# A nanobody against a Sphingomonas monooxygenase

The target was an antibiotic biosynthesis monooxygenase from Sphingomonas. Its site combined strands and helices, with methionines and other nonpolar residues lying alongside lysines and an arginine.

Target sequence: MTRWLAPLLLALAPAALAAAEPAKGIVMVGEMIAHPGKGDALYARMQREIPPIPQTKGRRAYEVVRDGKNPDRVVIVEIWDSAEDHAASVKQIDPQAIREVKALMASMKGETFKR

Starting nanobody: QVQLQESGGGLVQAGGSLRLSCAASGGTSSIYGMAWFRQAPGKAREFAAGIEVGGGITDYEDSVKGRFTISRDNAKNTMYLQMNSLKPEDTAVYYCAAQPMIPFARLDLPELSDYWGKGTQVTVSS

Modelled complex:
Amino acid sequence: MTRWLAPLLLALAPAALAAAEPAKGIVMVGEMIAHPGKGDALYARMQREIPPIPQTKGRRAYEVVRDGKNPDRVVIVEIWDSAEDHAASVKQIDPQAIREVKALMASMKGETFKR
Amino acid sequence: QVQLQESGGGLVQAGGSLRLSCAASGGTSSIYGMAWFRQAPGKAREFAAGIEVGGGITDYEDSVKGRFTISRDNAKNTMYLQMNSLKPEDTAVYYCAAQPMIPFARLDLPELSDYWGKGTQVTVSS
């Protein structure tokens, strides 16, 4: 009574990087100019009170930086899976926090790009 | 710099329909979106409906949902509000507003809109 031991073929799933799917979602770039001398407050607010938490649906990146030559100039770059996910995240921010940040800004402009 | 001109207001019986238009001109390239706000006599101005320019995301106040439809013609820089099943409670001055691009843009907050039309009267009779 002899049973054949078939060799166990461990199929090595390719651990190679799968070809990247085309990037999707949006990139948002914003420039905020604080009222003179309000750059520190604007920067702090955009880093701590306004940003989505890391686990927020569709959040890929959130970066706030300052111009080395103008401390009142703050730039934000956000990457989201969709405009809908971004819009939903903004709806969760306390409207009073938004009003307070808006009051710090002299001007602002921005642009949204498709990935 | 952005100028907004509303039209299409008027008198209508309850259950009727109106279509509001808001034509935008000037420096419109940096606008996140546009919205309709309304103000009844003796009341605060309130959000009714909004539309994002880029992706066309819409938002509605609960009291108008299912009755009002916002749309935009990008080529004409014109926003429309189709108002169906109108009620006397919809009587108000309707204002067009435009909101600049900002990281925390949301159309339902009037303080985020920098540009306003003069308003158009909508009157709904019983």

All structures and effects on binding were computed predictions, not measurements. Residues are numbered sequentially along each chain, not by an antibody scheme. Every mutation was in the binder, and each candidate was built on and compared with the baseline, the best design so far.

## CDR2 and CDR3 along the helices

The first candidate changed Ile57 to Phe in CDR2 and Leu109 to Phe in CDR3, and the modelled interface deteriorated. Phe57 kept the isoleucine's contacts with target Ala83 and Glu84 and added Ala87, while Phe109 held target Pro95 but lost Ile98. Binder Pro103 also lost its backbone hydrogen bond to target His86, suggesting that the added bulk shifted the loop. The starting design remained the baseline.

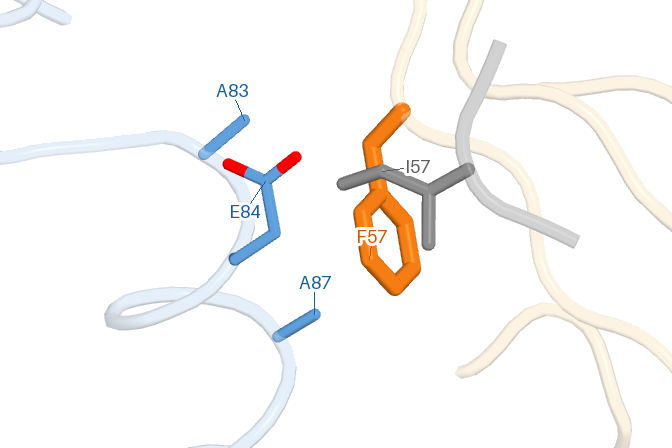
Ile57 to Phe, with the old side chain gray, the new one orange, and target Ala83, Glu84 and Ala87 blue. In every panel, a dashed line is a polar contact in that particular model; some don't hold up in repeat predictions, and the text doesn't count them.

With Asp59 to Ile in CDR2 and Leu109 to Trp, the modelled interaction got much weaker. Asp59 had formed a salt bridge with target Lys91, which isoleucine cannot do, and tryptophan may have been too large for the leucine's place against target Pro95 and Ile98. The binder could not be placed reliably.

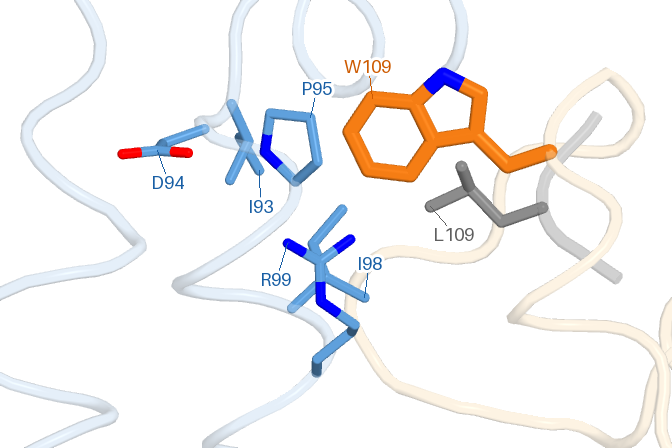
Leu109 to Trp beside target Pro95, Ile98 and Arg99.

Arg106 to Leu with Asp108 to Glu, both in CDR3, was expected to reduce affinity greatly. Arg106 had lain against target Val90, Lys91 and Ile98 and hydrogen-bonded to the backbone of Lys91 and Ile93, while Asp108 had paired with that lysine's charge. The new arrangement was uncertain, but leucine's side chain cannot donate hydrogen bonds, and glutamate holds its charge farther out.

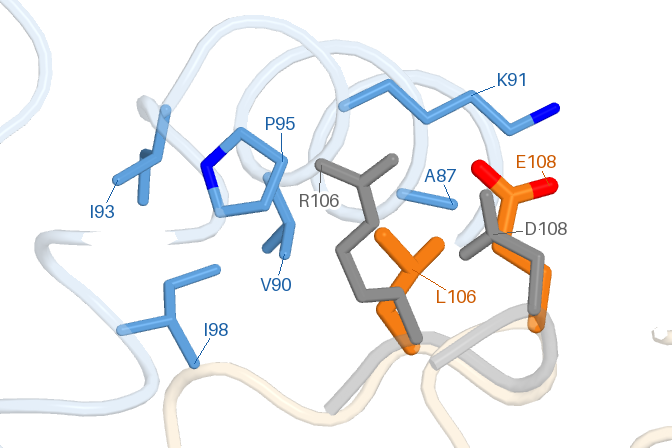
Arg106 to Leu and Asp108 to Glu near target Val90, Lys91 and Ile93.

## The nonpolar stretch of CDR3

Combining Met101 to Asp, Ile102 to Phe and Pro103 to Phe weakened the modelled interaction. Phe103 retained the proline's packing with target Met32 and Ile76 and reached Gly30, Glu78 and Met108. Asp101 and Phe102, however, only grazed the target, whereas Met101 and Ile102 had rested on target Gly110 and Met108, respectively.

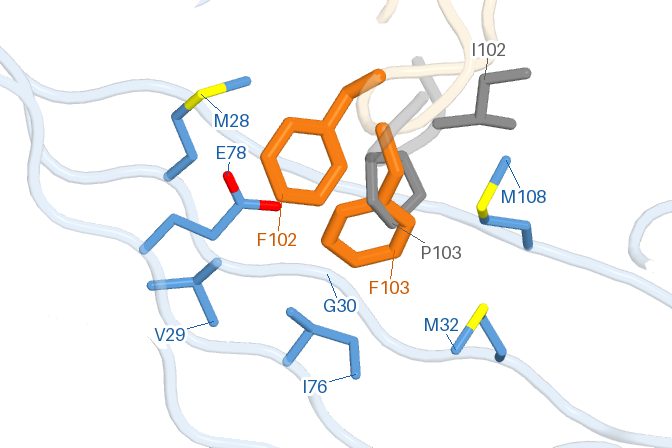
Pro103 to Phe and Ile102 to Phe among target Met28, Gly30, Met32, Ile76 and Met108.

The modelled interface deteriorated sharply with Ile102 to Thr, Pro103 to Leu and Phe104 to Leu. All three new residues touched target Met108, but Leu103 lost the proline's contacts with target Met32, Met46 and His86. Phe104 had nestled among target Met46, Ile98, Val101 and Met105, of which leucine kept only Val101, so this nonpolar surface was probably less well covered.

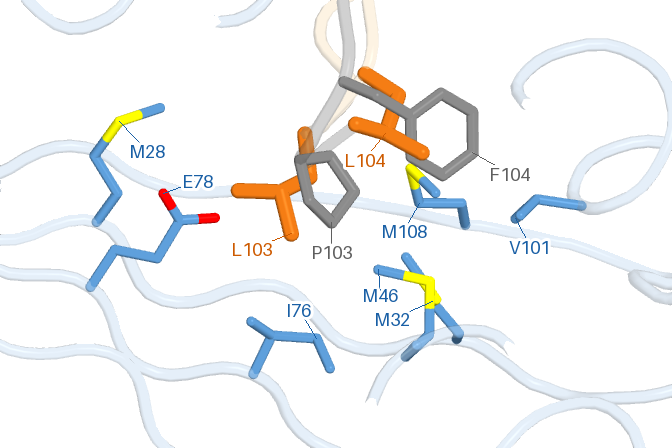
Pro103 to Leu and Phe104 to Leu with target Met46, Ile76, Val101 and Met108.

## The helical face and its charged residues

Arg106 to Tyr and Glu111 to Tyr made the modelled interaction far weaker. No dependable structure emerged. The mutations removed both the arginine that bonded to the target backbone and the glutamate that formed a salt bridge with target Arg99, roles that neutral rings seemed ill suited to fill.

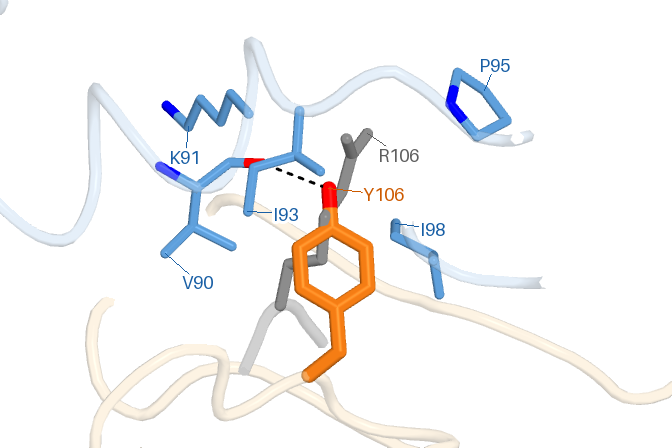
Arg106 to Tyr near target Val90, Lys91, Ile93 and Ile98.

Glu52 to Gly in CDR2, together with Phe104 to Tyr and Leu109 to Tyr, was expected to reduce affinity substantially. Glu52 had only brushed target Ala83. Both tyrosines brought hydroxyl groups to positions that had made nonpolar contacts around target Ile98. Burying an unpaired hydroxyl is costly, although the geometry was too uncertain to show that happening.

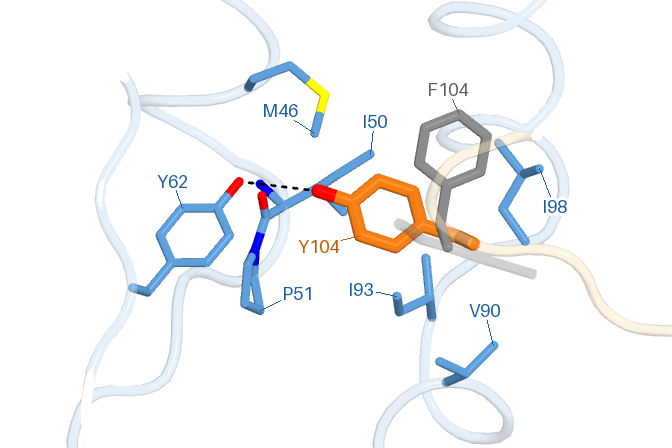
Phe104 to Tyr among target Met46, Ile50, Val90 and Ile98.

After Ile57 to Ser, Arg106 to Ile and Asp108 to Tyr, the modelled interface deteriorated severely. The binder had no well-defined position. Serine offered less surface to target Ala83 and Glu84, and the other mutations removed the groups that had bonded to the backbone and charge of target Lys91.

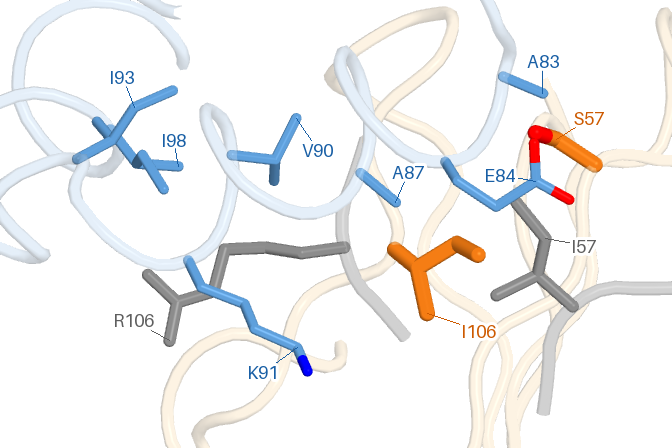
Arg106 to Ile and Ile57 to Ser with target Ala83, Glu84, Val90 and Lys91.

Pairing Phe104 to Leu with Asp108 to Tyr also left the modelled interaction much weaker. New contacts could not be assigned. A smaller side chain facing target Met46 and Ile98, the loss of a salt bridge to target Lys91, or both could have been responsible.

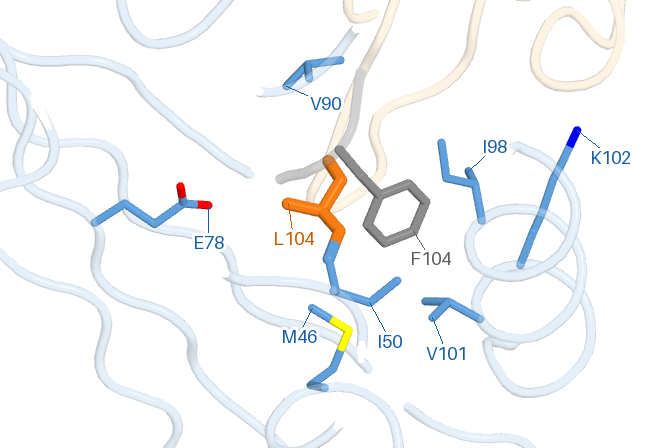
Phe104 to Leu near target Met46, Ile98 and Val101.

Ala105 to Val, Glu111 to Tyr and Leu112 to Phe were together expected to reduce affinity. Binder position 105 still only skimmed target Val90, and Phe112 added target Met108 to the leucine's contacts with Ile98 and Lys102. Tyr111 stayed against target Arg99 without the salt bridge, and binder Pro103 lost its hydrogen bond to target His86. The extra packing apparently did not repay these losses.

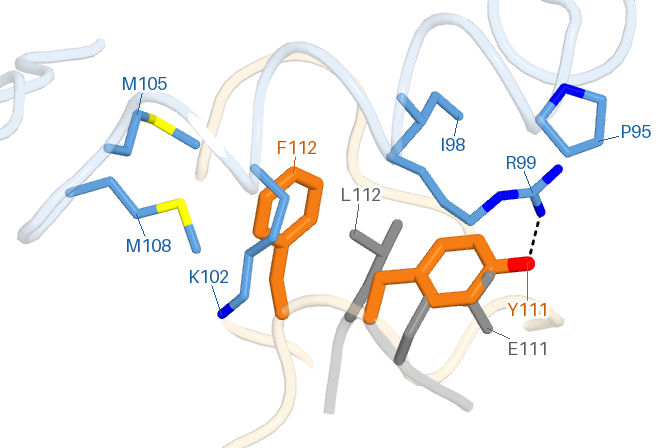
Glu111 to Tyr and Leu112 to Phe beside target Ile98, Arg99, Lys102 and Met108.

## CDR3 between the strands and helices

With Pro103 to Glu, Arg106 to Leu and Asp108 to Pro, the modelled interface deteriorated greatly. How the binder sat was unresolved. Glutamate introduced a charge where proline had met target Met32, Met46 and Ile76, and neither of the other new side chains could reproduce the polar bonds to target Lys91.

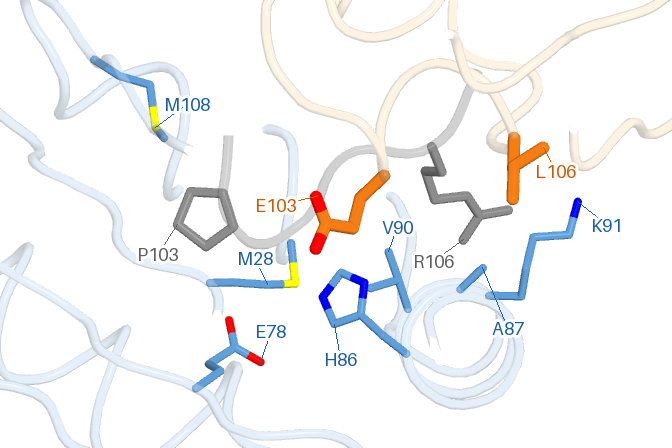
Pro103 to Glu and Arg106 to Leu, overlaid on the baseline's pose, with target Glu78, His86, Val90 and Lys91.

A candidate carrying Met101 to Leu, Ala105 to Ser and Arg106 to Tyr gave a far weaker modelled interaction, with no trustworthy placement. The first two were modest chemical changes near target Gly110 and Val90. Losing the arginine's hydrogen bonds was again a plausible cause, though it was not tested alone.

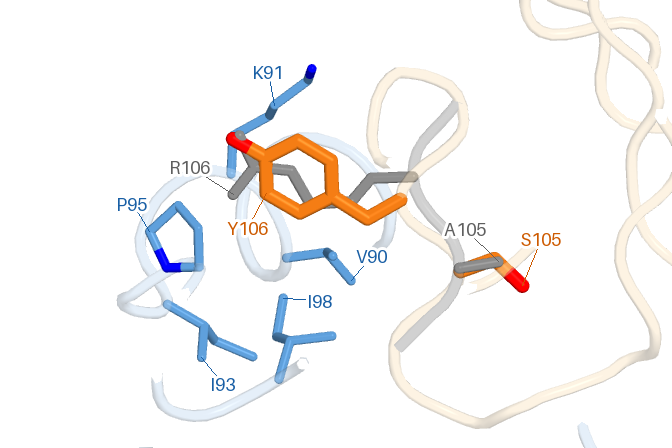
Arg106 to Tyr and Ala105 to Ser near target Val90, Lys91 and Ile93.

Pro103 to Arg with Leu112 to Asp was expected to reduce affinity sharply. Both put charges at packing positions, one facing target Met32, Met46 and Ile76, the other Ile98 and Lys102. The cost of stripping water from those charges may have contributed, but the complex could not be modelled with confidence.

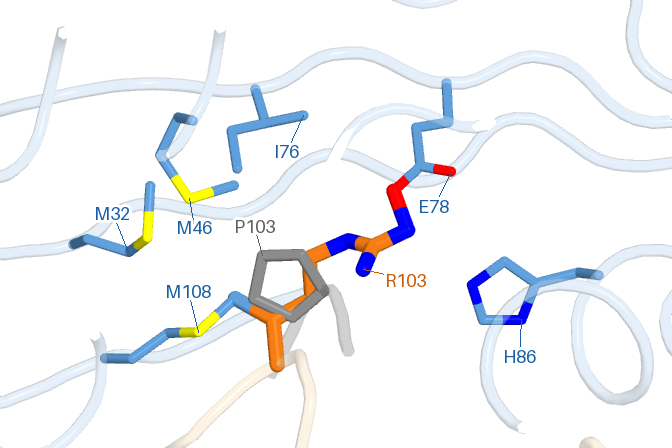
Pro103 to Arg among target Met32, Met46, Ile76 and Glu78.

When Met101 to Asp accompanied Arg106 to Leu, the modelled interaction got much weaker. An acid replaced the methionine that had rested on target Gly110, and leucine lacked the arginine's means of bonding to target Lys91 and Ile93. The resulting contacts were unclear.

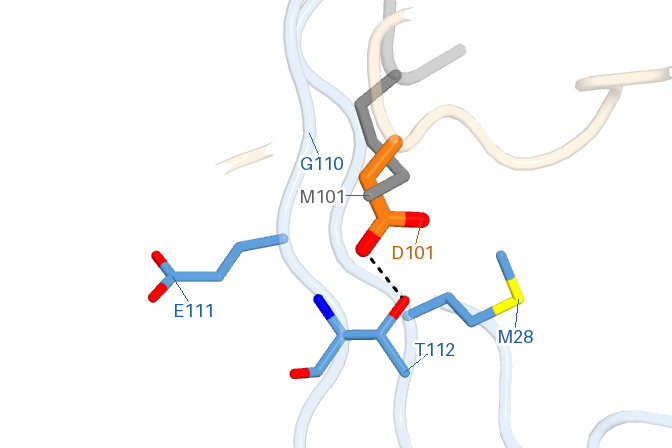
Met101 to Asp beside target Met28, Gly110, Glu111 and Thr112.

Phe104 to Val with Asp108 to Trp was expected to reduce affinity greatly. Valine was probably too short to span target Met46, Ile98 and Val101 as the ring had, and tryptophan could not form the salt bridge to target Lys91. The binder's position was uncertain, and the starting design was still the baseline.

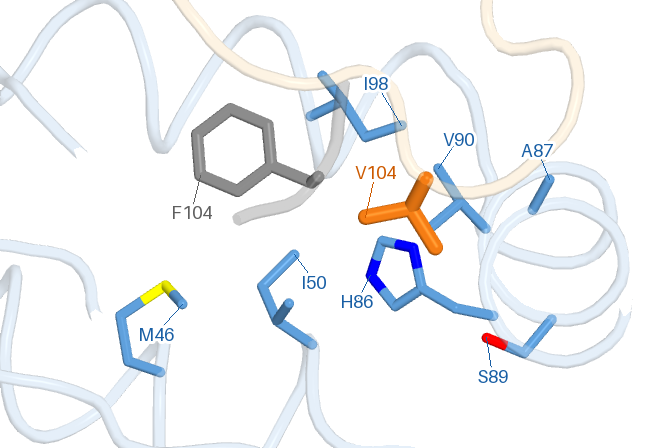
Phe104 to Val, overlaid on the baseline's pose, with target Met46, Ile50, Val90 and Ile98.

With Ile102 to Phe and Pro103 to Phe, the modelled interface improved greatly. Phe102 kept target Met108 and added Met28, Gly110 and Glu111 on the target's strands. Phe103 gave up target Met46 but gained Met28, Gly30 and Met108, preserving the backbone hydrogen bond to His86. Glycines leave a strand's surface open, which probably suited broad rings. In CDR1, binder Tyr32 gained packing with target Lys109 and a hydrogen bond to the Gly110 backbone, while binder Met101 moved to target Lys102.

This candidate became the baseline. The earlier one with both phenylalanines differed only by Met101 to Asp, which showed that the aspartate was unfavourable in this setting.

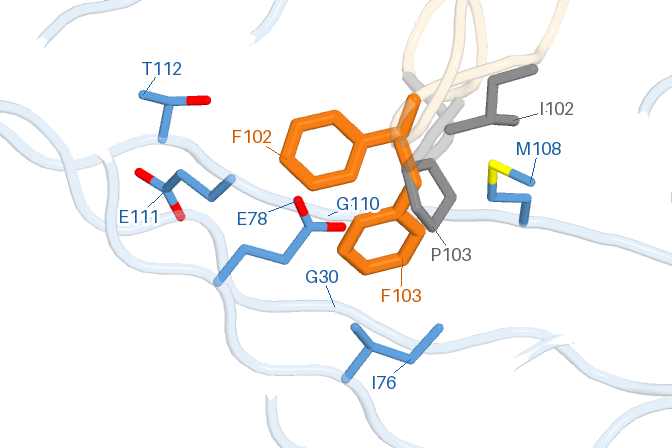
Pro103 to Phe and Ile102 to Phe with target Gly30, Ile76, Met108, Gly110 and Glu111.

## The edges of the interface

Tyr32 to Phe, Pro100 to Leu and Glu111 to Ile made the modelled interaction far weaker. Phe32 kept neither of the tyrosine's contacts with target Lys109 and Gly110, and Leu100 found no lasting partner where proline had brushed target Met108. Ile111 still lay against target Arg99 but could not pair with its charge, and binder Phe104 traded target Met108 for Ile93. The lost hydrogen bond and salt bridge were both plausible causes, and the baseline was unchanged.

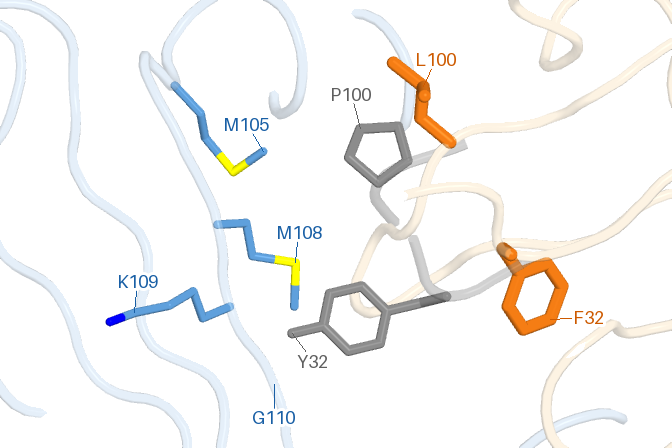
Tyr32 to Phe and Pro100 to Leu near target Met105, Met108, Lys109 and Gly110.

Asp108 to Glu, Leu109 to Asp and Ser113 to Tyr were together expected to enhance affinity. In the baseline, Leu109 had packed only against target Pro95; aspartate instead formed a salt bridge with target Arg99. Binder Pro100 gained contact with target Lys102, and binder Leu112 with target Arg99. Binder positions 108 and 113 made no consistent contact before or after, so the new salt bridge was the likeliest explanation, though it was not isolated. All three mutations were kept.

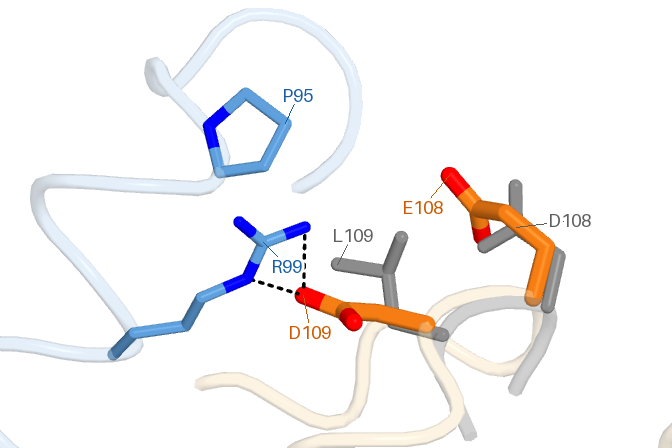
Leu109 to Asp and Asp108 to Glu beside target Pro95 and Arg99.

## The interface as a whole

That last candidate was the best design, carrying Ile102 to Phe, Pro103 to Phe, Asp108 to Glu, Leu109 to Asp and Ser113 to Tyr. Its interface was predicted with confidence, and its modelled interaction was far stronger than the starting design's.

Final nanobody: QVQLQESGGGLVQAGGSLRLSCAASGGTSSIYGMAWFRQAPGKAREFAAGIEVGGGITDYEDSVKGRFTISRDNAKNTMYLQMNSLKPEDTAVYYCAAQPMFFFARLEDPELYDYWGKGTQVTVSS

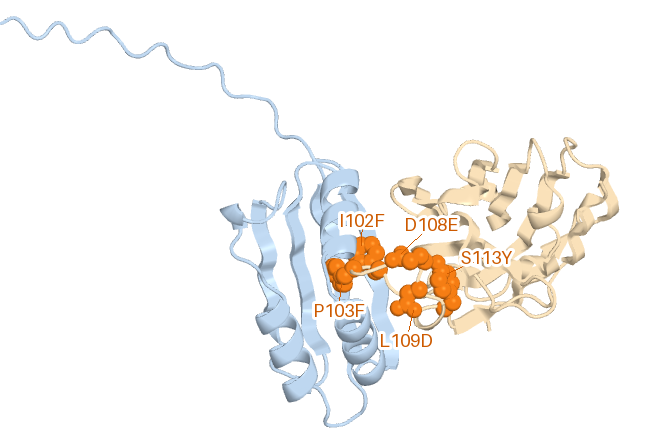
The final complex, with the target pale blue, the binder pale orange, and side chains that differ from the start as orange spheres.

The predictions favoured an aromatic core in CDR3: Phe102 and Phe103 over the methionines and glycines of the target's strands, and Phe104 against target Met46, Ile98 and Val101. Around it, they favoured hydrogen bonds to the target backbone from binder Arg106 and Tyr32, with nonpolar side chains at binder positions 57, 101 and 112. Binder acids met the basic residues: Asp59 with target Lys91, Asp109 and Glu111 with target Arg99, and Asp114 with target Lys102.

The clearest thing to avoid was aspartate at binder position 101. Candidates also fared worse in the predictions whenever they replaced binder Tyr32, Phe104, Arg106 or Glu111, put a charge at 103, or put an aromatic ring at 109, although those mutations always came with others.